The difficulty with this site is that it mixes greasy and charged surface at close quarters. The target, a MaoC-like domain-containing protein from Blastochloris, offers small apolar side chains and glycines on neighbouring strands, with several arginines and a glutamate among them and prolines in the loops beside them. A binder has to cover the apolar part without stranding its own polar groups there, and has to deal with the charges around it. The binder here is a nanobody that works through its three CDR loops. All the structures and all the outcomes below were computed; nothing was measured.

Target sequence: MTSTADSLQPSWPEAASPKPLWPHPGDRFEKTFTFSAAEISDFATRCGDTNPLHHDADYAANSRFRGLIACGPHTSAVFIALIANWFARDWEIIGQEFQVRFDQAVRVDTPVRMAWTVAEIDTNSAGTRAKLVVTGAAVDPAGRPVLTGRASVVLWAKAG

Starting nanobody: QVKLEESGGGSVQTGGSLRLTCAASGRIHSIFNMGWFRQAPGKEREFVSGIIMVVDTPGYADSVKGRFTISRDNAKNTVDLQMNSLKPEDTAIYYCAATTFLSSSDDPEFYKYWGQGTQVTVSS

In silico complex, binder last:
């Protein structure tokens, strides 16, 4: 069963041209995220990260960053989850590898636009699995990169 | 794999404008950054401008900020460099470059693919 209206066949005798089963190179998705002070501190606490730049607003305000910043594990987790959330709408997905570069600090209450594109896809000969490579970046409101990344994932059809 | 082809070079007088175009072909969706480097006689290749493809984020060398604009054609696999207010110091061979590595670096060692270069000459 597919994710479109194809659970109901059209009444005409011949189906339309087959839709692509898999994502295509060049497919792109994005979402904007903002990191609140509470979220930043909660995530850092769960990681055991006690750096006052993530927790103490007064300390952070007097730092070179002029305010709280999210820890790297937090921002990278949100960045990679966007991949999973996007493809899980239509496919089963397992992540394989993730590489991230931390280009700039992610400041509290600052919108970050995170985007990914499909760079490569390799389907098995049976057409039952696809391995994707995606590349992406996250930017602040000035367009400056805060994260850049590459990931590989495997997709296959959803059960039923 | 990826092939790059520059066009638009030429000669202009100081204060003039030129537009360079770099066309990419092959595995174009694997490109992370595209950009421009230049090399004047007897000098090392230096970064001019680049763009992070997935977010269209431009970057510029200090020497060209405010004068040069990099842009991407949304229908083509091209990256353009609009060069305004040209100076004799801008005279160089301009190379299009691309990388599949995670990098926003202005270091040519991180760029895997290069065009053949196009000459830009700015006369007094």

Numbering simply runs along each chain as shown, not by an antibody scheme. In the starting model, CDR2 lay over the apolar strands, CDR1 sat near Pro25 and Glu120 of the target, and CDR3 reached Arg150. Each variant below was built on the reference, meaning the best design up to that point.

### Variant 1: V54Y and L102H

Val54, in CDR2, packed on the target's Ala115, Trp116, Thr117, Gly136 and Ala137, and its backbone hydrogen-bonded to Arg28. Leu102, in CDR3, packed on Gln99, Thr148, Gly149 and Arg150. The complex formed by the target and the binder bearing V54Y and L102H was predicted to be much looser than with the reference, which stayed as it was. Neither new side chain could be placed reliably. Tyrosine is far larger than valine and may not have fitted among those small residues.

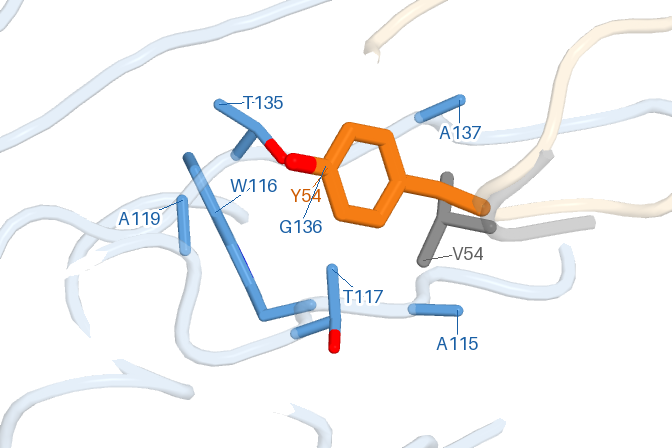
Close-up of V54Y laid onto the earlier design's pose, with the old side chain gray, the new one orange and target residues including Ala115, Trp116, Gly136 and Ala137 blue. Throughout, dashed lines are the polar contacts of just the one model drawn; the description keeps to bonds found in a majority of the models.

### Variant 2: H29L and T100V

His29, in CDR1, packed on the target's Pro25, Gly26 and Ala119. Thr100, in CDR3, used its backbone to hydrogen-bond to Arg150. It was the H29L and T100V variant whose binding was assessed here, and that binding was predicted to be far weaker than the reference's, so neither swap was kept. The model gave no dependable position for either residue. The contacts don't account for so large a drop, since valine also has a backbone that could bond to Arg150.

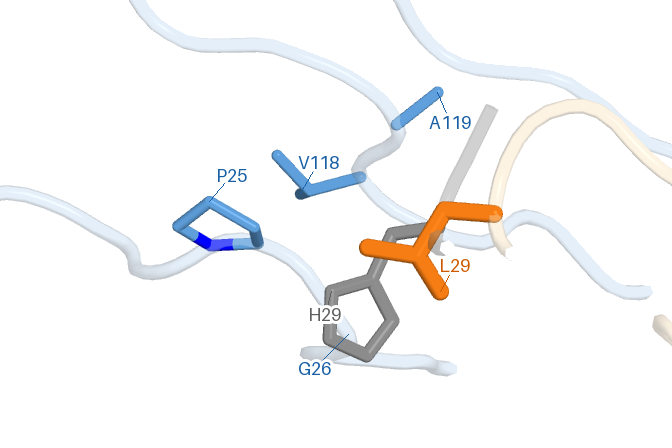
Close-up of H29L, with the target's Pro25, Gly26, Val118 and Ala119.

### Variant 3: H29Y and S104H

His29 was the CDR1 residue over Pro25, Gly26 and Ala119. Ser104, in CDR3, made only marginal contact with the target's Asp103. Predicted effect on affinity, H29Y with S104H: none expected, and the reference was retained. Tyr29 packed on the same three residues as histidine had, while His104 gained a hydrogen bond to Asp103 and packing on Pro145. Both histidine and tyrosine carry a flat aromatic ring, which may be why one could stand in for the other.

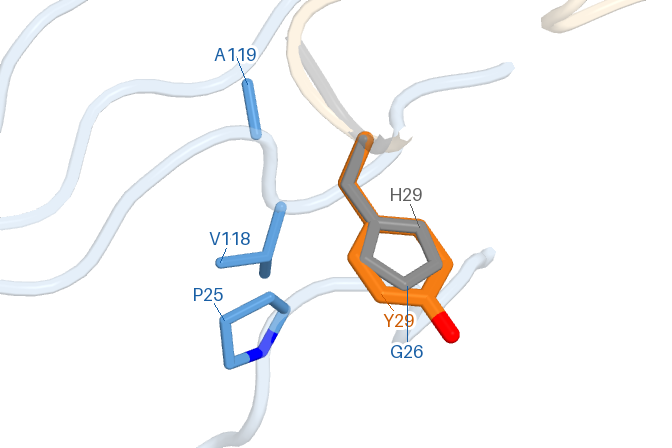
Close-up of H29Y, with the target's Pro25, Gly26, Val118 and Ala119.

### Variant 4: H29N and I52L

His29 again started on Pro25, Gly26 and Ala119, and Ile52, in CDR2, packed on the target's Pro145. H29N and I52L on the target: a probable impairment, by prediction, and the reference did not change. The new contacts were too uncertain to read. Asparagine has no ring to lay against Pro25, which may have contributed, but the share owed to I52L can't be separated.

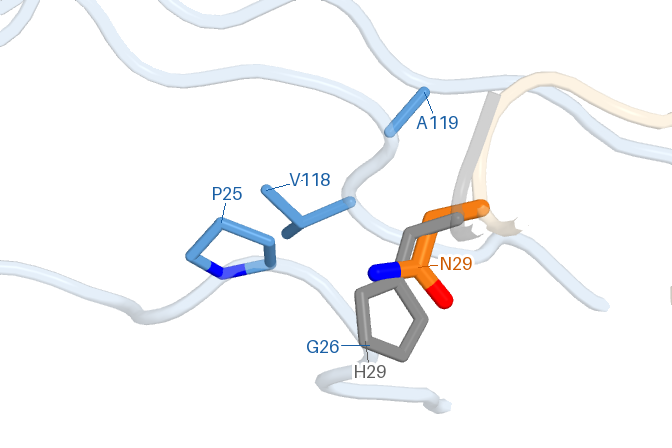
Close-up of H29N, with the target's Pro25, Gly26, Val118 and Ala119.

### Variant 5: R27F and V54P

Arg27, in CDR1, formed a salt bridge with the target's Glu120. Val54 had its apolar packing around Trp116 and Ala137 plus the backbone hydrogen bond to Arg28. Against the reference, R27F with V54P was predicted to leave a much poorer binder, and both swaps were dropped. No trustworthy contacts emerged for Phe27 or Pro54. Phenylalanine has no charge to offer Glu120, so losing the salt bridge is one plausible cause.

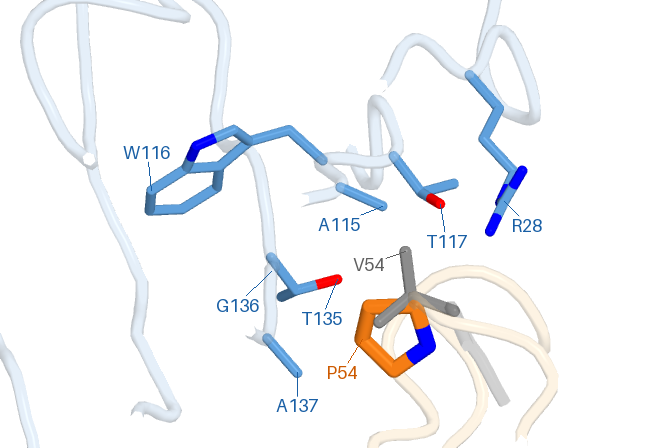
Close-up of V54P, with target residues including Arg28, Ala115, Trp116, Gly136 and Ala137.

### Variant 6: V55R and T57S

Val55, in CDR2, packed on the target's Ala137 and Val139, and its backbone hydrogen-bonded to Arg113. Thr57, also in CDR2, used its side chain to hydrogen-bond to the backbone of Gly143. Predicted scoring of V55R and T57S against the target placed the variant far below the reference, which carried on unchanged. The new side chains had no settled placement. Arginine would have put a long, charged chain beside apolar Ala137 and Val139, a likely mismatch.

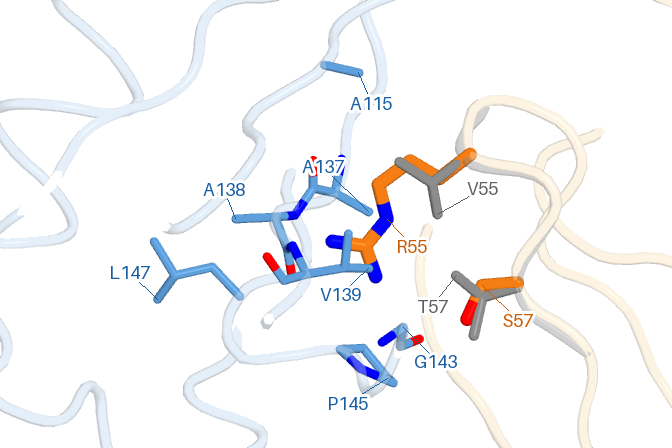
Close-up of V55R and T57S laid onto the earlier design's pose, with target residues including Ala137, Val139, Gly143 and Pro145.

### Variant 7: S30Y and F32W

Both positions are in CDR1. Ser30 hydrogen-bonded to the target's Glu120, and Phe32 packed on Thr148. The complex formed by the target and the binder bearing S30Y and F32W was predicted to be much looser than with the reference, so the reference stood. Where the new side chains would sit remained unclear. Both were larger than what they replaced, and the interface may not have had the room.

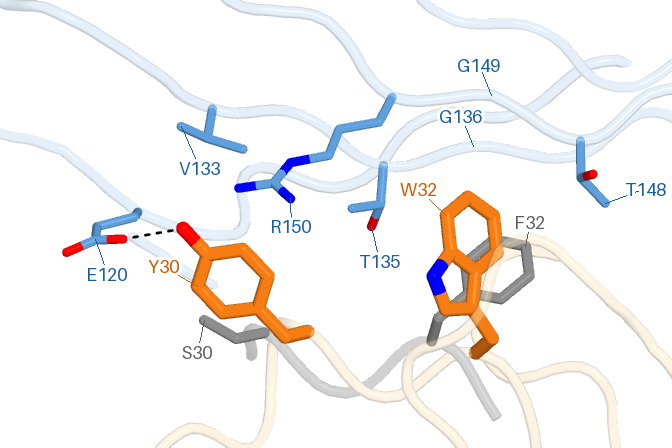
Close-up of S30Y and F32W, with target residues including Glu120, Thr135, Thr148 and Arg150.

### Variant 8: I52V and T100N

Ile52 packed on Pro145, and Thr100 held Arg150 through a backbone hydrogen bond. It was the I52V and T100N variant whose binding was assessed here, and that binding was predicted to be weaker than the reference's, so both residues reverted. The modelled contacts were again too doubtful to use. Valine is one carbon shorter than isoleucine and may have covered Pro145 less well.

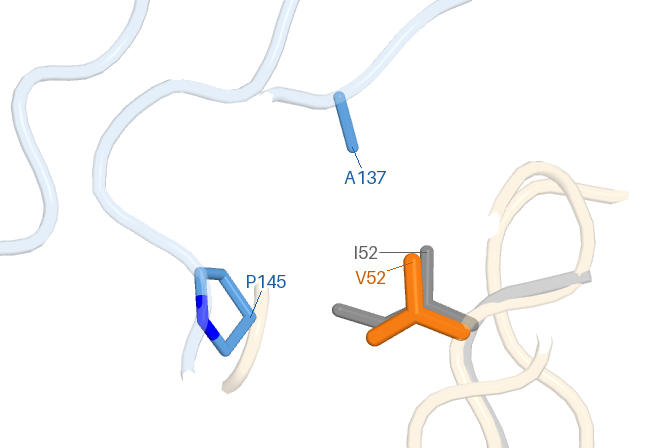
Close-up of I52V, with the target's Ala137 and Pro145.

### Variant 9: V54R and V55D

These neighbours in CDR2 packed on the target's apolar strands, Val54 around Ala115, Trp116 and Ala137, and Val55 on Ala137 and Val139. Their backbones hydrogen-bonded to Arg28 and Arg113 respectively. Predicted effect on affinity, V54R with V55D: strongly detrimental, and the reference was kept. Neither residue settled into a credible position. Charged side chains are costly to bury against apolar ones, which probably mattered here.

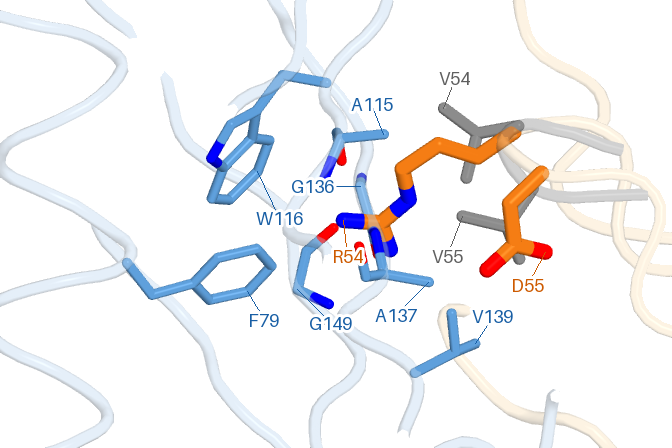
Close-up of V54R and V55D laid onto the earlier design's pose, with target residues including Ala115, Trp116, Ala137 and Val139.

### Variant 10: N33L and L102I

Asn33, in CDR1, had no lasting contact with the target. Leu102 packed on Gln99, Thr148, Gly149 and Arg150. N33L and L102I on the target: a probable improvement, by prediction, and this variant became the new reference. Leu33 still had no lasting target contact. Ile102 now packed on Gln99, Val100, Arg101, Thr148 and Gly149, while His29 lost its packing on Ala119. Isoleucine kept the apolar character and size of leucine while reaching different neighbours, but the gain can't be assigned to either swap alone.

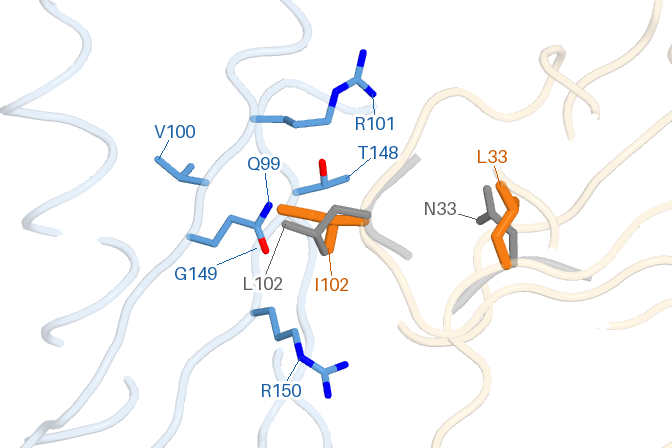
Close-up of N33L and L102I, with target residues including Gln99, Val100, Arg101, Thr148 and Arg150.

### Variant 11: F32Q and I102N

Phe32 packed on Thr148, and Ile102 covered the stretch from Gln99 to Arg101 along with Thr148 and Gly149. Against the reference, F32Q with I102N was predicted to leave a much poorer binder, and neither was carried forward. The model was unsure of both new side chains. Each swap replaced an apolar group with a polar amide, which was probably less suited to this packing.

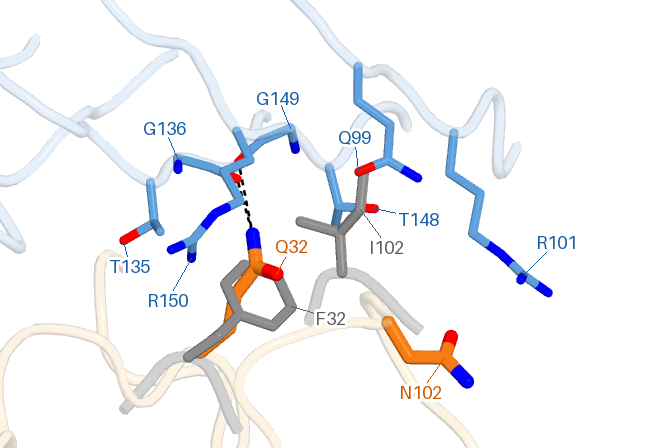
Close-up of F32Q and I102N, with target residues including Gln99, Arg101, Thr135, Thr148 and Gly149.

### Variant 12: F32R and V55S

Phe32 packed on Thr148. Val55 packed on Ala137 and Val139, though its backbone bond to Arg113 was no longer seen in the reference. Predicted scoring of F32R and V55S against the target placed the variant far below the reference, which remained in place. No firm contacts could be assigned to Arg32 or Ser55. Both swaps gave up apolar surface, a reasonable suspect for the loss.

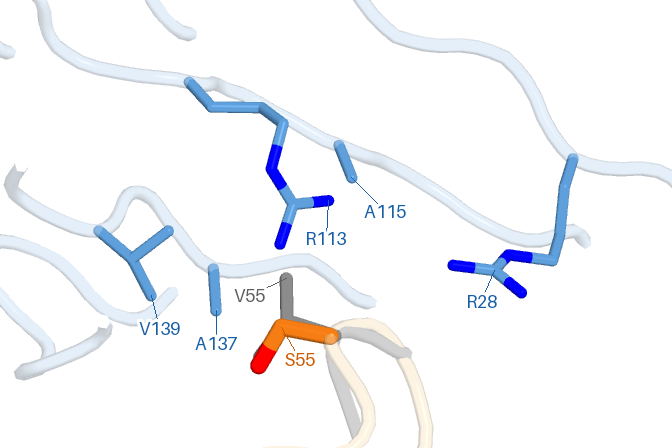
Close-up of V55S laid onto the earlier design's pose, with the target's Arg28, Arg113, Ala115, Ala137 and Val139.

### Variant 13: I102Y and S104E

Ile102 packed on Gln99, Val100, Arg101, Thr148 and Gly149, and Ser104 just grazed the target's Arg101. The complex formed by the target and the binder bearing I102Y and S104E was predicted to be looser than with the reference, which was left alone. Tyr102 kept only Arg101 and Thr148, and Glu104 made no lasting contact, despite a charge opposite to that of nearby Arg101. The bulkier tyrosine may have fitted less closely than isoleucine.

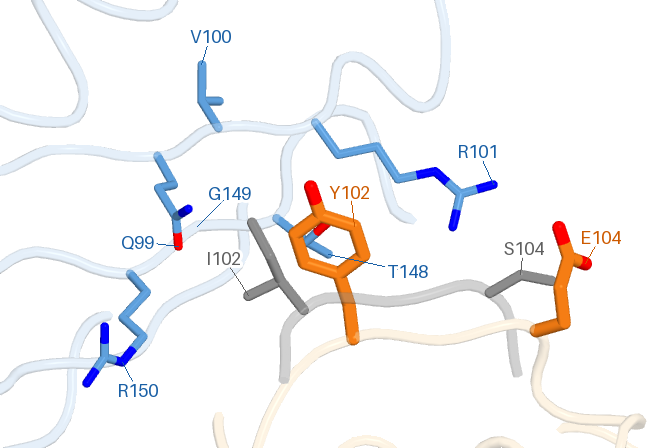
Close-up of I102Y and S104E, with target residues including Gln99, Val100, Arg101, Thr148 and Gly149.

### Variant 14: T57A and F110K

Thr57 hydrogen-bonded through its side chain to the backbone of Gly143. Phe110, in CDR3, had no lasting target contact. It was the T57A and F110K variant whose binding was assessed here, and that binding was predicted to be stronger than the reference's, so both swaps were carried forward. Ala57 gave up the hydrogen bond and packed on Pro145. Lys110 still touched nothing steadily, but Phe101 now packed on Arg150. Alanine's small apolar side chain may suit Pro145, though F110K could have contributed in a way the contacts don't show.

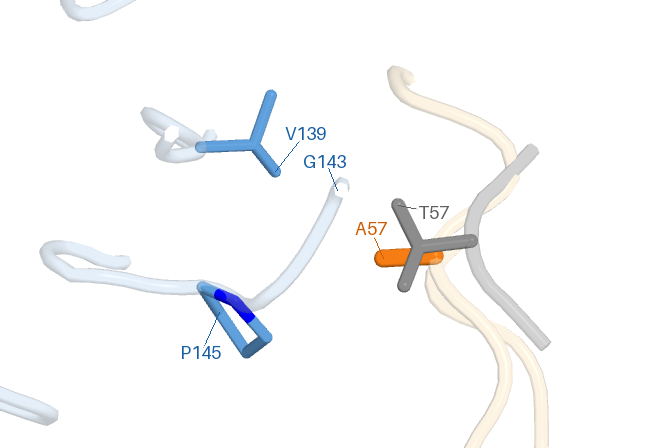
Close-up of T57A, with the target's Val139, Gly143 and Pro145.

### Variant 15: F101L and I102L

Phe101 packed on Arg150. Ile102 packed on Gln99, Val100, Arg101, Thr148, Gly149 and Arg150. Predicted effect on affinity, F101L with I102L: none expected, and the reference held. Leu101 lost Arg150, while Leu102 kept every contact isoleucine had made. Elsewhere, Ser30 gained a hydrogen bond to the backbone of Ala119 and Phe32 lost Thr135. Leucine and isoleucine are equally apolar and the same size, which fits the unchanged contacts at 102.

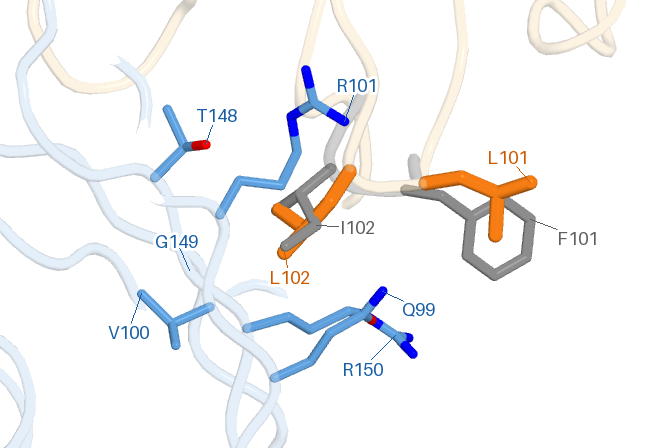
Close-up of F101L and I102L, with target residues including Gln99, Val100, Arg101, Thr148 and Arg150.

### Variant 16: H29S and V55F

His29 now packed on Pro25 and Gly26, and Val55 on Ala137 and Val139. H29S and V55F on the target: a probable impairment, by prediction, and the reference did not move. Ser29 kept Pro25 and hydrogen-bonded to the backbone of Ala119. Phe55 spread over Glu30, Arg113, Met114, Ala115, Ala137 and Val139, while Val54 lost Thr117. More contacts did not mean a better prediction; the large ring may have crowded its surroundings.

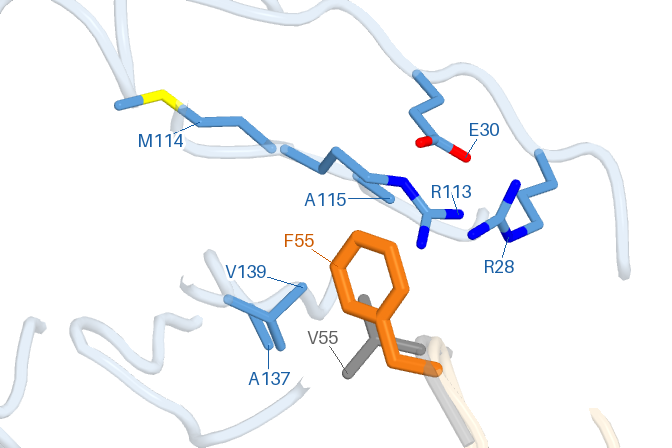
Close-up of V55F, with target residues including Glu30, Arg113, Met114, Ala137 and Val139.

### Variant 17: F32Y and V55L

Phe32 packed on Thr135 and Thr148, and Val55 on Ala137 and Val139. Against the reference, F32Y with V55L was predicted to leave a much poorer binder, and both were set aside. Tyr32 kept Thr148 and added a hydrogen bond to it, but lost Thr135. Leu55 reached Arg113, Ala115, Ala137, Ala138 and Val139. Ser30 gained a hydrogen bond to the backbone of Ala119, and Phe101 lost Arg150. These contacts don't explain a fall of that size.

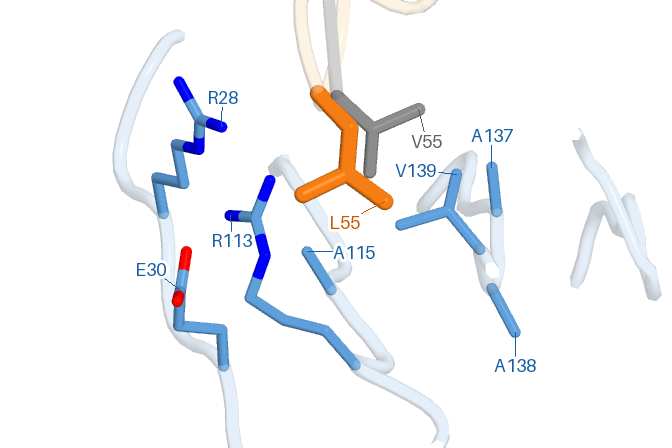
Close-up of V55L, with target residues including Arg113, Ala115, Ala137, Ala138 and Val139.

### Variant 18: F101Y and S104K

Phe101 packed on Arg150, and Ser104 only skimmed Arg101. Predicted scoring of F101Y and S104K against the target placed the variant level with the reference, so neither swap was adopted. Tyr101 still packed on Arg150, and Lys104 now packed on Arg101. Tyrosine kept the aromatic ring, consistent with the retained contact, while lysine and arginine carry like charges and would not be expected to attract.

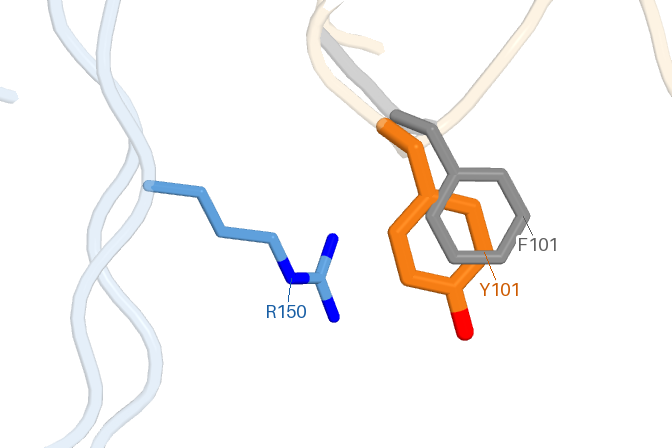
Close-up of F101Y, with the target's Arg150.

### The design that came out on top

The best design overall was variant 14, which carried N33L, L102I, T57A and F110K. It was predicted to be a far better binder than the starting nanobody, with moderate confidence in the modelled interface.

Final nanobody: QVKLEESGGGSVQTGGSLRLTCAASGRIHSIFLMGWFRQAPGKEREFVSGIIMVVDAPGYADSVKGRFTISRDNAKNTVDLQMNSLKPEDTAIYYCAATTFISSSDDPEKYKYWGQGTQVTVSS

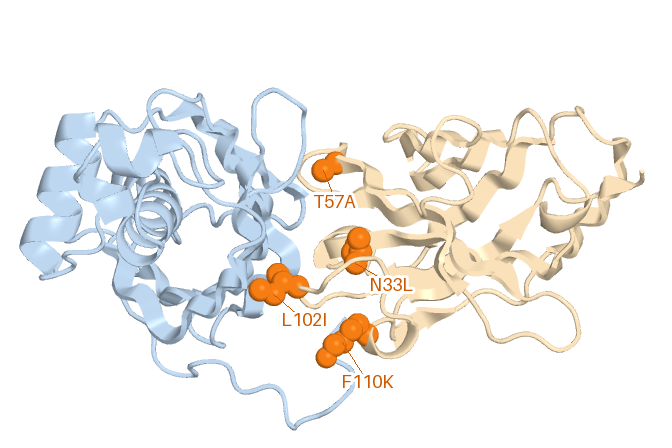
The whole final complex, with the target pale blue, the binder pale orange and the side chains that differ from the start shown as orange spheres.

### What this target wants from a binder

The predictions favor a compact, apolar CDR2. Keep valine at 54, against Ala115, Trp116 and Ala137, and at 55, against Ala137 and Val139. Larger, charged or polar replacements at 55 all came with losses, as did tyrosine, arginine and proline at 54, though always alongside a second swap. Isoleucine at 52 is the safer choice over Pro145, and alanine at 57 can join it there.

In CDR3, position 102 calls for a branched apolar side chain, isoleucine or leucine; histidine, asparagine and tyrosine all appeared in poorer variants. Position 101 looks tolerant, and 104 gained nothing from histidine or lysine. Thr100 is best left alone, though its own role was never isolated.

In CDR1, keep phenylalanine at 32, where even tyrosine coincided with a large loss. Position 29 seems to want an aromatic ring, histidine or tyrosine, near Pro25. Keeping Arg27 and Ser30 is prudent, but each was tested only once and in company. N33L and F110K belong to the best design without touching the target steadily, so their value remains open.

Above all, avoid putting charge or excess bulk against the small apolar strands, and don't assume that an added contact will bring a predicted gain.